The surface that this nanobody covers on heat shock protein HspQ is a group of strands bordered by loops and helices, with acidic side chains alongside aromatic and aliphatic ones. All structures and effects on binding described here come from a predictive model's assessment of the interface, not from measurement.

Target sequence: MKIAKFQIGQVVRHRVYSFRGVIFDVDPEFANSDEWYDAIPEDVRPRKDQPFYHLFAENEDTEYVAYVSEQNLLEDKSGEPVRHPQVRQLFKGMKEGIYQPEDDLVN

Starting nanobody: EVQLVESGGGLVQPGGSLRLSCAASGFISRIALMAWYRQAPGKGRELVAGITKRGRTSYADSVKGRFTISRDNAKNTLYLQMNSLRPEDTAVYYCAAREDTPPNRGTSVDYWGQGTLVTVSS

Predicted structure:
């Protein structure tokens, strides 16, 4: 398993498209269908054998959940909050530019 | 597509317990996040609990310590164990799933169940 470049709670942006987001989960390699993979535009279609990140993502118009390879992500150093409603649900707040996850509670 | 079917709702006395189930079928490999929401009469829909693909959980403050979200990956079933139920927990409970979005699309597809009614009466 390769060591992931980014961590849960980190704010990242896509190197090509105008969106950014907060990482809430990581797959060590591509974990979706071949059909989904083939839908990625060719100019940003990555290798499958790298970490893929689940983001609470935003662009100018909307909030959504994105799935992006490590090679297509850059650190977002803006310091701006991410507006996605579920960020407040899974994270307590931001410290040093990184959203702090809620404690995992087993009741 | 993805289909979600809830079960396990019913009438229960305060202090009682119920276990809700949500059976997921279809192209579930695309699902990044599953959650339980609830909607009481005259109120907006609110998040109760969520679980990520790798099992990280979160809870609304009002249910922490009383409710437990879990998932059986072999059965593709999401659960909500509800203990110490109170009248204010009365609501229709919905199972929800959020799909991963390719980078060029810019919107999510959300899937919702039809809901299961939980009534906690004194």

Residues are numbered sequentially along each chain, without an antibody scheme. Initially, the binder's CDR1 meets target E35, W36, H54 and F56, while CDR2 lies against target F24, D25 and D27. CDR3 follows the target strand from Y64 to Y67 and reaches Y17, F19 and I40. Each step modifies the parent sequence, meaning the best design up to that point.

## Step 1: R54F+G106I

R54F+G106I scores below the parent sequence. Binder R54 originally rests against target D25 and hydrogen-bonds to it through the backbone, while binder G106 only grazes the target. Phenylalanine removes a positive charge beside an acidic patch, a plausible cost, but the variant cannot be placed reliably enough to check this.

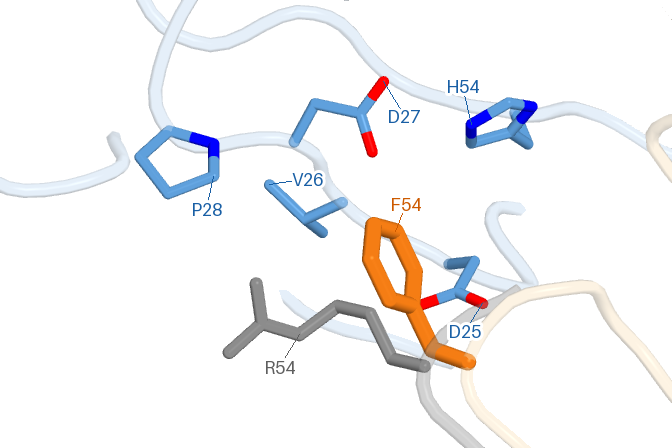
R54F near target D25, D27 and H54, with the old side chain in gray, the new one in orange and target residues in blue. These views use one predicted model apiece and draw its polar contacts as dashes; a bond that most other predictions lack is treated as absent in the text.

## Step 2: R56M+P103H

The pair R56M+P103H also scores below the parent sequence. Binder R56 contacts target I8 and forms a salt bridge with target D104, and binder P103 nestles among target Y17, F19 and I40. Methionine cannot form that bridge, and polar histidine may suit the hydrophobic cluster poorly, although no dependable model of the new complex emerges.

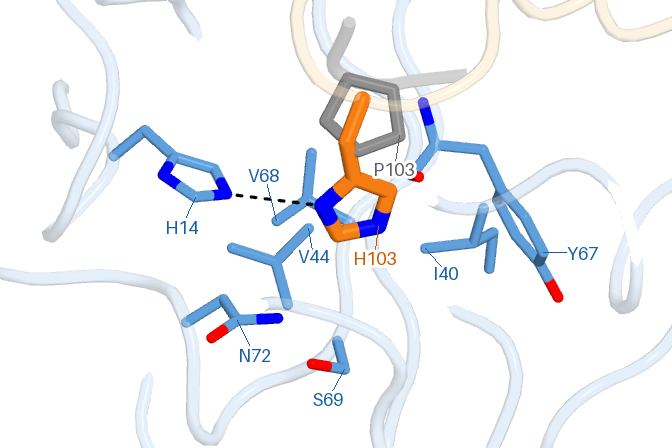
P103H with target H14, I40 and Y67.

## Step 3: A32G+G106L

With A32G+G106L, the design scores below its parent. Glycine removes the methyl group of binder A32, which lies against target H54, and leucine adds bulk near target N59, T62 and Y64. The resulting binding mode is uncertain, so contacts cannot show which change is responsible.

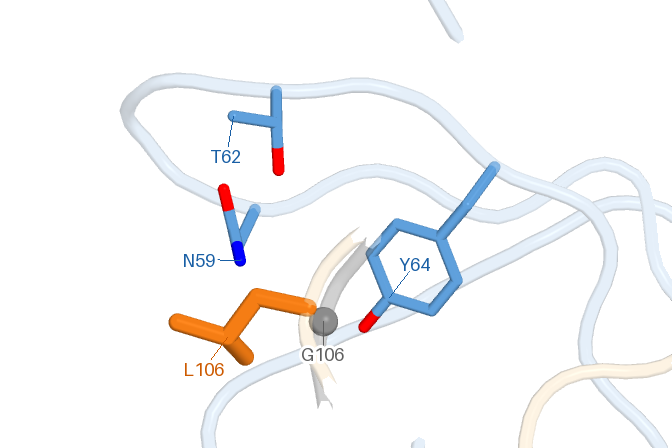
G106L beside target N59, T62 and Y64.

## Step 4: A32H+S108W

A32H+S108W scores below the parent sequence, which therefore remains the starting design. There, binder A32 touches target H54, and binder S108 contacts target Y64 and hydrogen-bonds to the backbone of target V65. Rings in place of these small side chains might crowd the interface, but without a reliable placement this is conjecture.

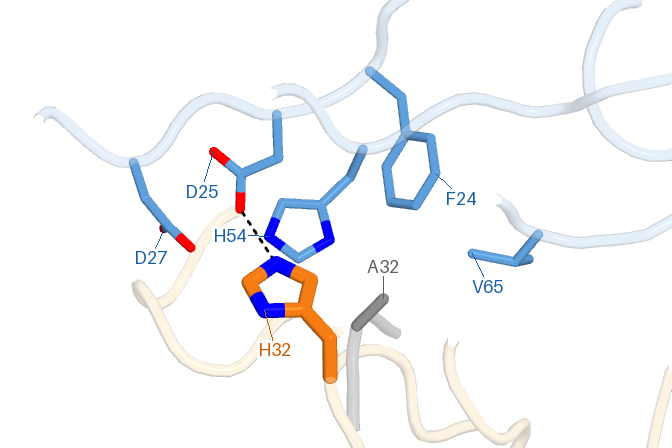
A32H among target F24, D25, D27 and H54.

## Step 5: D100A+G106P

D100A+G106P scores far above the parent sequence, and both CDR3 changes are carried forward. Binder A100 keeps the backbone hydrogen bond to target W36 but gives up the aspartate's bond to target H54 and its contact with target Y67. Binder P106 settles against target Y64, which glycine only brushed, while binder T101 loses some of its contacts with that strand.

Alanine may avoid the cost of partly burying a charge, and proline may stiffen the loop while offering a nonpolar ring to the tyrosine. Their shares of the gain cannot be separated.

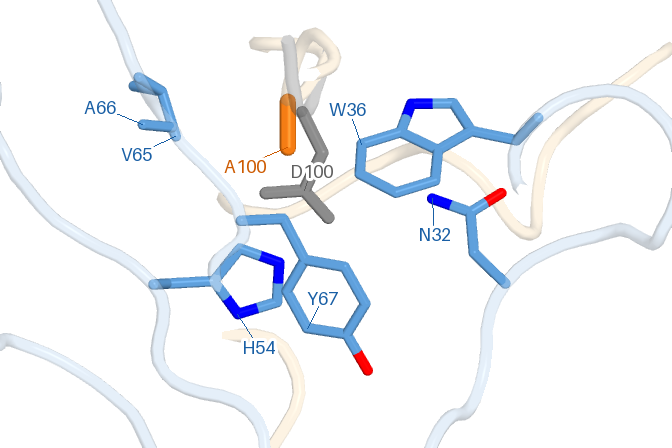
D100A with target W36, H54 and Y67.

## Step 6: S58M+R98F

The S58M+R98F variant scores above its parent and replaces it. In CDR2, binder position 58 trades a hydrogen bond to the backbone of target Q89 for nonpolar contact with target L90. In CDR3, F98 only skims target V65 and Q86, whereas arginine leaned on Q86. The binder framework also engages further: Y37 hydrogen-bonds to target Q86, L47 reaches target L90 and K64 meets target D103. Better coverage of the helix bearing L90 may explain the pair's advantage.

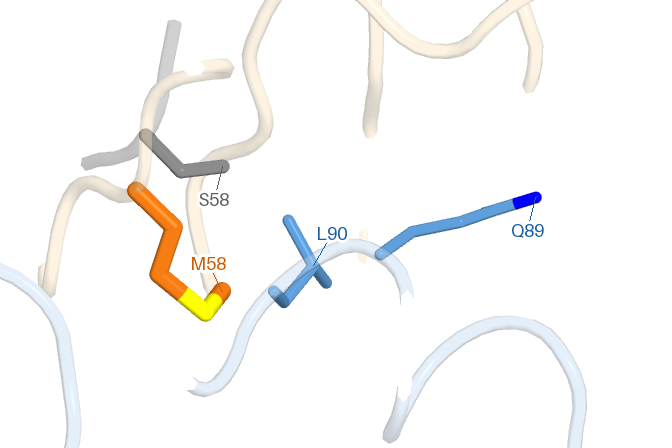
S58M next to target Q89 and L90.

## Step 7: G55A+A100S

G55A+A100S scores below the parent sequence. Binder G55 has marginal contact with target L105 and N107, and alanine makes no consistent contact. Binder S100 retains the backbone bond to target W36 and adds a hydrogen bond to target H54. That bond may not repay the removal of water from the hydroxyl, or CDR2 may need glycine's backbone freedom.

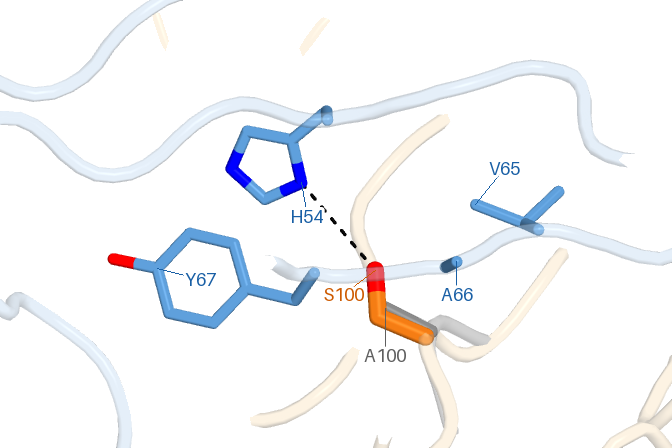
A100S with target H54, V65, A66 and Y67.

## Step 8: E99M+S108L

Introducing E99M+S108L gives a design that scores above the parent sequence, and both changes are kept. Binder position 99 remains at the fringe of target V65. Binder S108, by now only loosely associated with the target, becomes a leucine that sits against target Y64. Hydrophobic contact with this ring is the visible gain, though removing the glutamate's charge near an acidic target could also help.

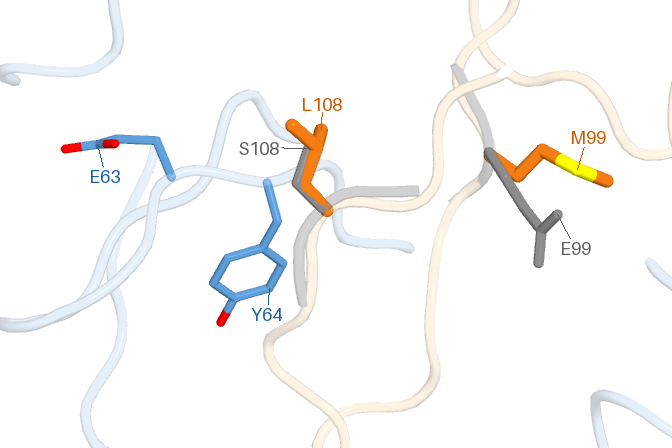
S108L and E99M, shown with target E63 and Y64.

## Step 9: R30Y+A100I

R30Y+A100I scores far below the new parent. In CDR1, tyrosine exchanges the salt bridge to target E35 for a hydrogen bond to target S33 and contact with S33 and W36. Binder I100 touches target W36 and Y67 but loses alanine's backbone bond to W36 and its contacts with target V65 and A66. The added packing apparently fails to compensate, and branched isoleucine may be too large here.

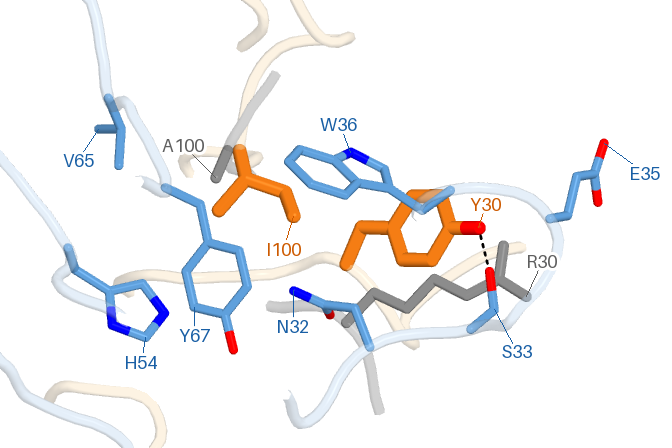
A100I and R30Y with target S33, E35, W36 and Y67.

## Step 10: R54P+P103G

The combination R54P+P103G scores far below the parent sequence. In the parent, binder R54 makes a backbone bond to target D25 and a salt bridge with target D27, while binder P103 fits against target H14, Y17, F19 and I40. Proline lacks both a charge and a backbone amide hydrogen, and glycine offers no side chain for packing. Either loss could matter, but the variant has no trustworthy modelled position.

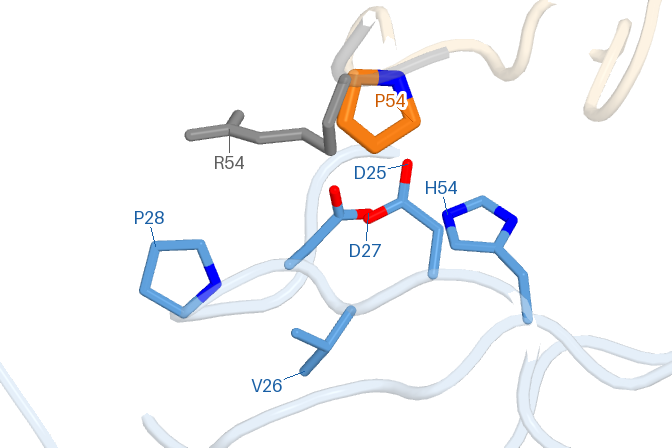
R54P beside target D25, V26, D27 and P28.

## Step 11: A100R+P106A

With A100R+P106A, the design scores far below its parent. Binder R100 gains a salt bridge to target D27 and a hydrogen bond to target N32, and binder A106 still touches target Y64. However, binder R54 loses its own bridge to D27, binder K53 its backbone bond to target D25, and binder A32 its contact with target H54. The long arginine seems to win its contacts at the expense of the other loops.

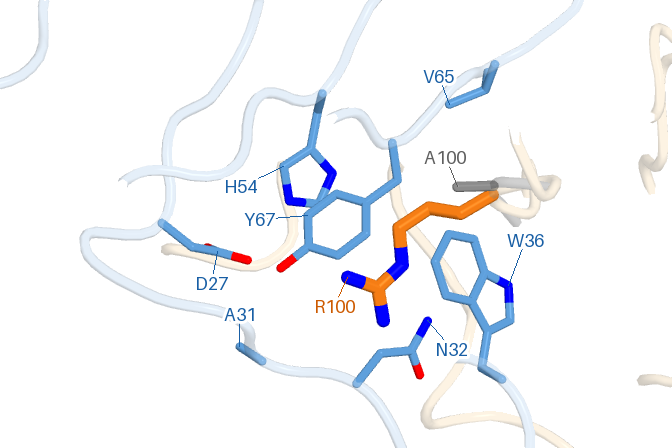
A100R among target D27, N32, H54 and Y67.

## Step 12: A100S+P106F

A100S+P106F likewise scores far below the parent sequence. Serine again hydrogen-bonds to target H54, and binder F106 contacts target Y17, F19 and Y64 while making a backbone bond to target T62. These added contacts do not explain the decline. Burial of a polar group and loss of proline's rigidity are both possible causes.

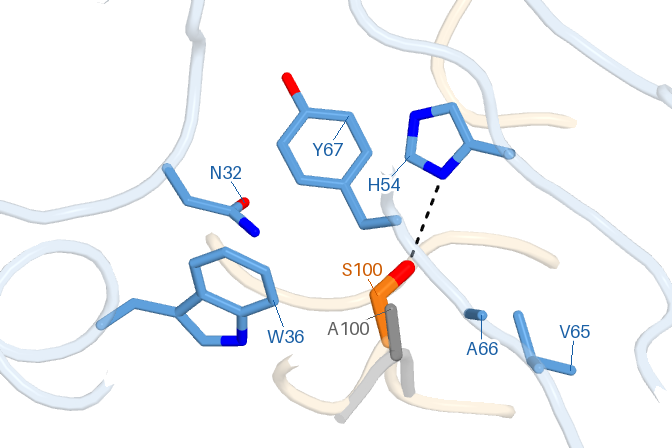
A100S with target N32, W36, H54 and Y67.

## Step 13: T52R+R56I

The CDR2 pair T52R+R56I scores far below the parent sequence. Binder T52 hydrogen-bonds to target D25, whereas arginine bonds to the backbone of target F24 and extends to target L105. Binder position 56 moves from target I8 to L105 as well. Because binder R54 also loses its backbone bond to D25 and its bridge to target D27, the likely cost is a disturbed fit along the acidic strand.

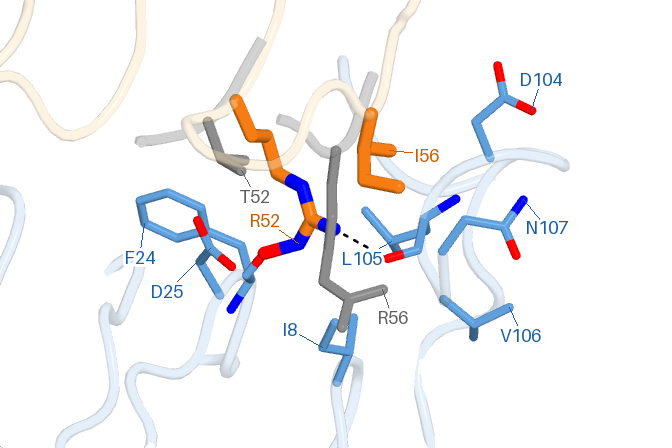
T52R and R56I with target I8, F24, D25 and L105.

## Step 14: F98L+T107S

F98L+T107S yields a design that scores below its parent. Binder L98 makes firmer contact with target V65 than phenylalanine does, and binder position 107 stays peripheral to target Y64. The interface offers no clear explanation for this result.

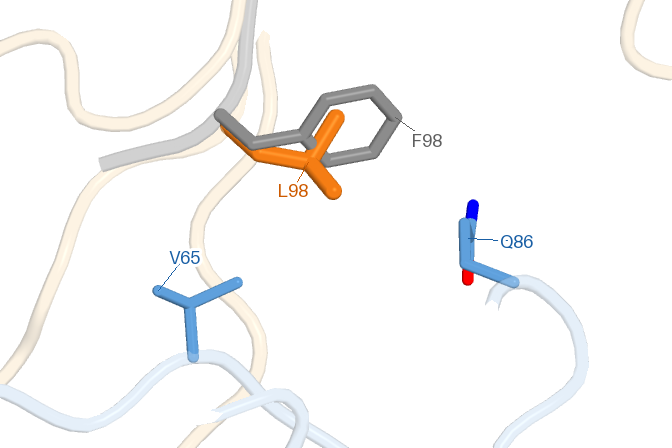
F98L near target V65 and Q86.

## Step 15: R30S+R56E

The R30S+R56E variant scores below the parent sequence. Binder S30 forfeits the salt bridge to target E35, binder E56 contacts target L105 instead of I8, and the bridge from binder R54 to target D27 disappears. Removing two positive charges and adding a negative one probably makes a poorer match to this acidic surface.

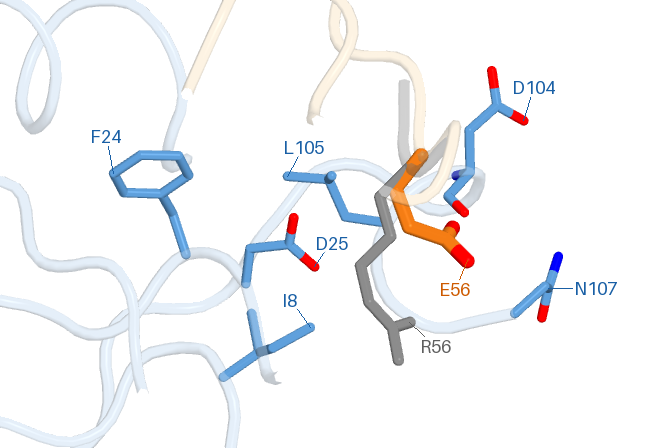
R56E with target I8, D25, D104 and L105.

## Step 16: A32M+P103Y

A32M+P103Y scores far below the parent sequence. Binder M32 meets target N32 and Y67 in place of H54, and binder Y103 leaves the cluster of target H14, Y17, F19 and I40 for target P41. Binder K53 and R54 both lose their backbone bonds to target D25, suggesting that larger residues at these snug sites displace CDR2 too.

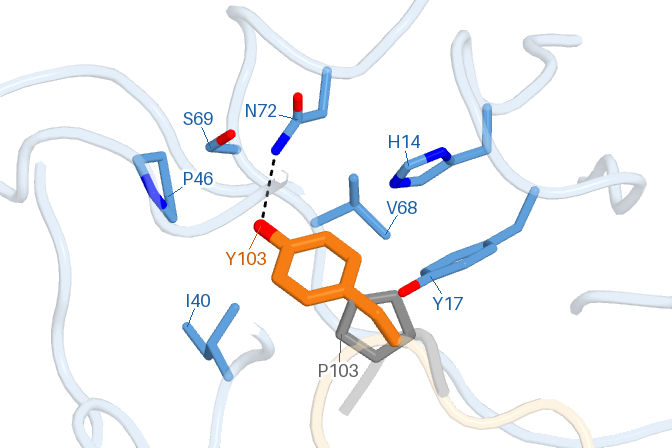
P103Y with target H14, Y17 and I40.

## Step 17: T101Y+T107S

With T101Y+T107S, the design scores far below its parent. Binder T101 pairs with target V65 through a hydrogen bond between their backbones. Tyrosine loses this bond and only brushes the surface, and neighbouring binder A100 loses contact with target V65 and Y67. Binder position 107 remains marginal, so disrupted strand pairing is the likelier cause, although T107S is never tested alone.

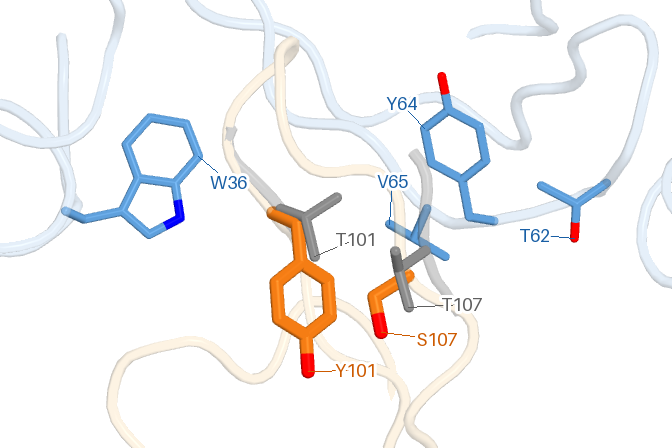
T101Y and T107S with target W36, T62, Y64 and V65.

## The resulting design and its interface

The best design overall comes from step 8 and carries S58M+R98F+E99M+D100A+G106P+S108L. It scores far above the start, and its interface is predicted with confidence.

Final sequence: EVQLVESGGGLVQPGGSLRLSCAASGFISRIALMAWYRQAPGKGRELVAGITKRGRTMYADSVKGRFTISRDNAKNTLYLQMNSLRPEDTAVYYCAAFMATPPNRPTLVDYWGQGTLVTVSS

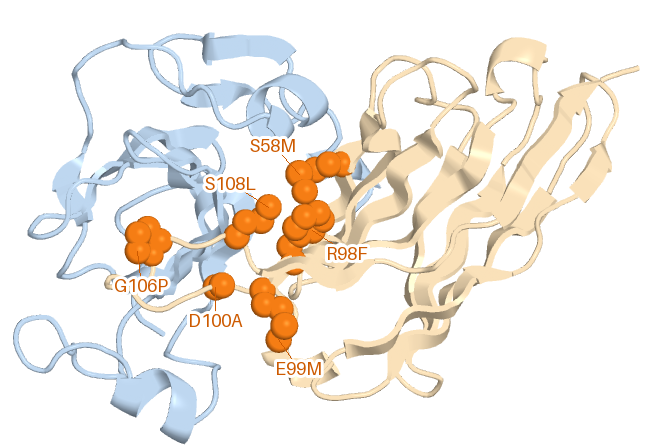
The whole final complex, with the target in pale blue, the binder in pale orange and side chains that differ from the start as orange spheres.

Because changes come in pairs, preferences at single positions are inferences. Opposite the target's acidic residues, the predictions favor positive charge and an intact hydrogen-bond network. Binder R30 pairs with target E35, binder K53 and R54 pair with target D27, and binder T52 joins the backbones of K53 and R54 in holding target D25.

In CDR3, they favor a small nonpolar residue at binder position 100, with T101 beside it preserving the backbone bond to target V65. Binder P103 suits the cluster around target Y17 and F19, while binder P106 and L108 cover target Y64. Elsewhere, compact binder A32 fits against target H54, and hydrophobic binder M58 and L47 cover target L90. Binder F98 and M99 belong to favorable pairs but make little direct contact.

The predictions argue against enlarging binder positions 32, 52, 100, 101 or 103, placing a polar group at 100, replacing the prolines at 103 and 106, or removing the arginines that face the acidic surface. They favor added nonpolar contact at target Y64 and L90, provided that the main backbone hydrogen bonds and the close fit of the small residues are preserved.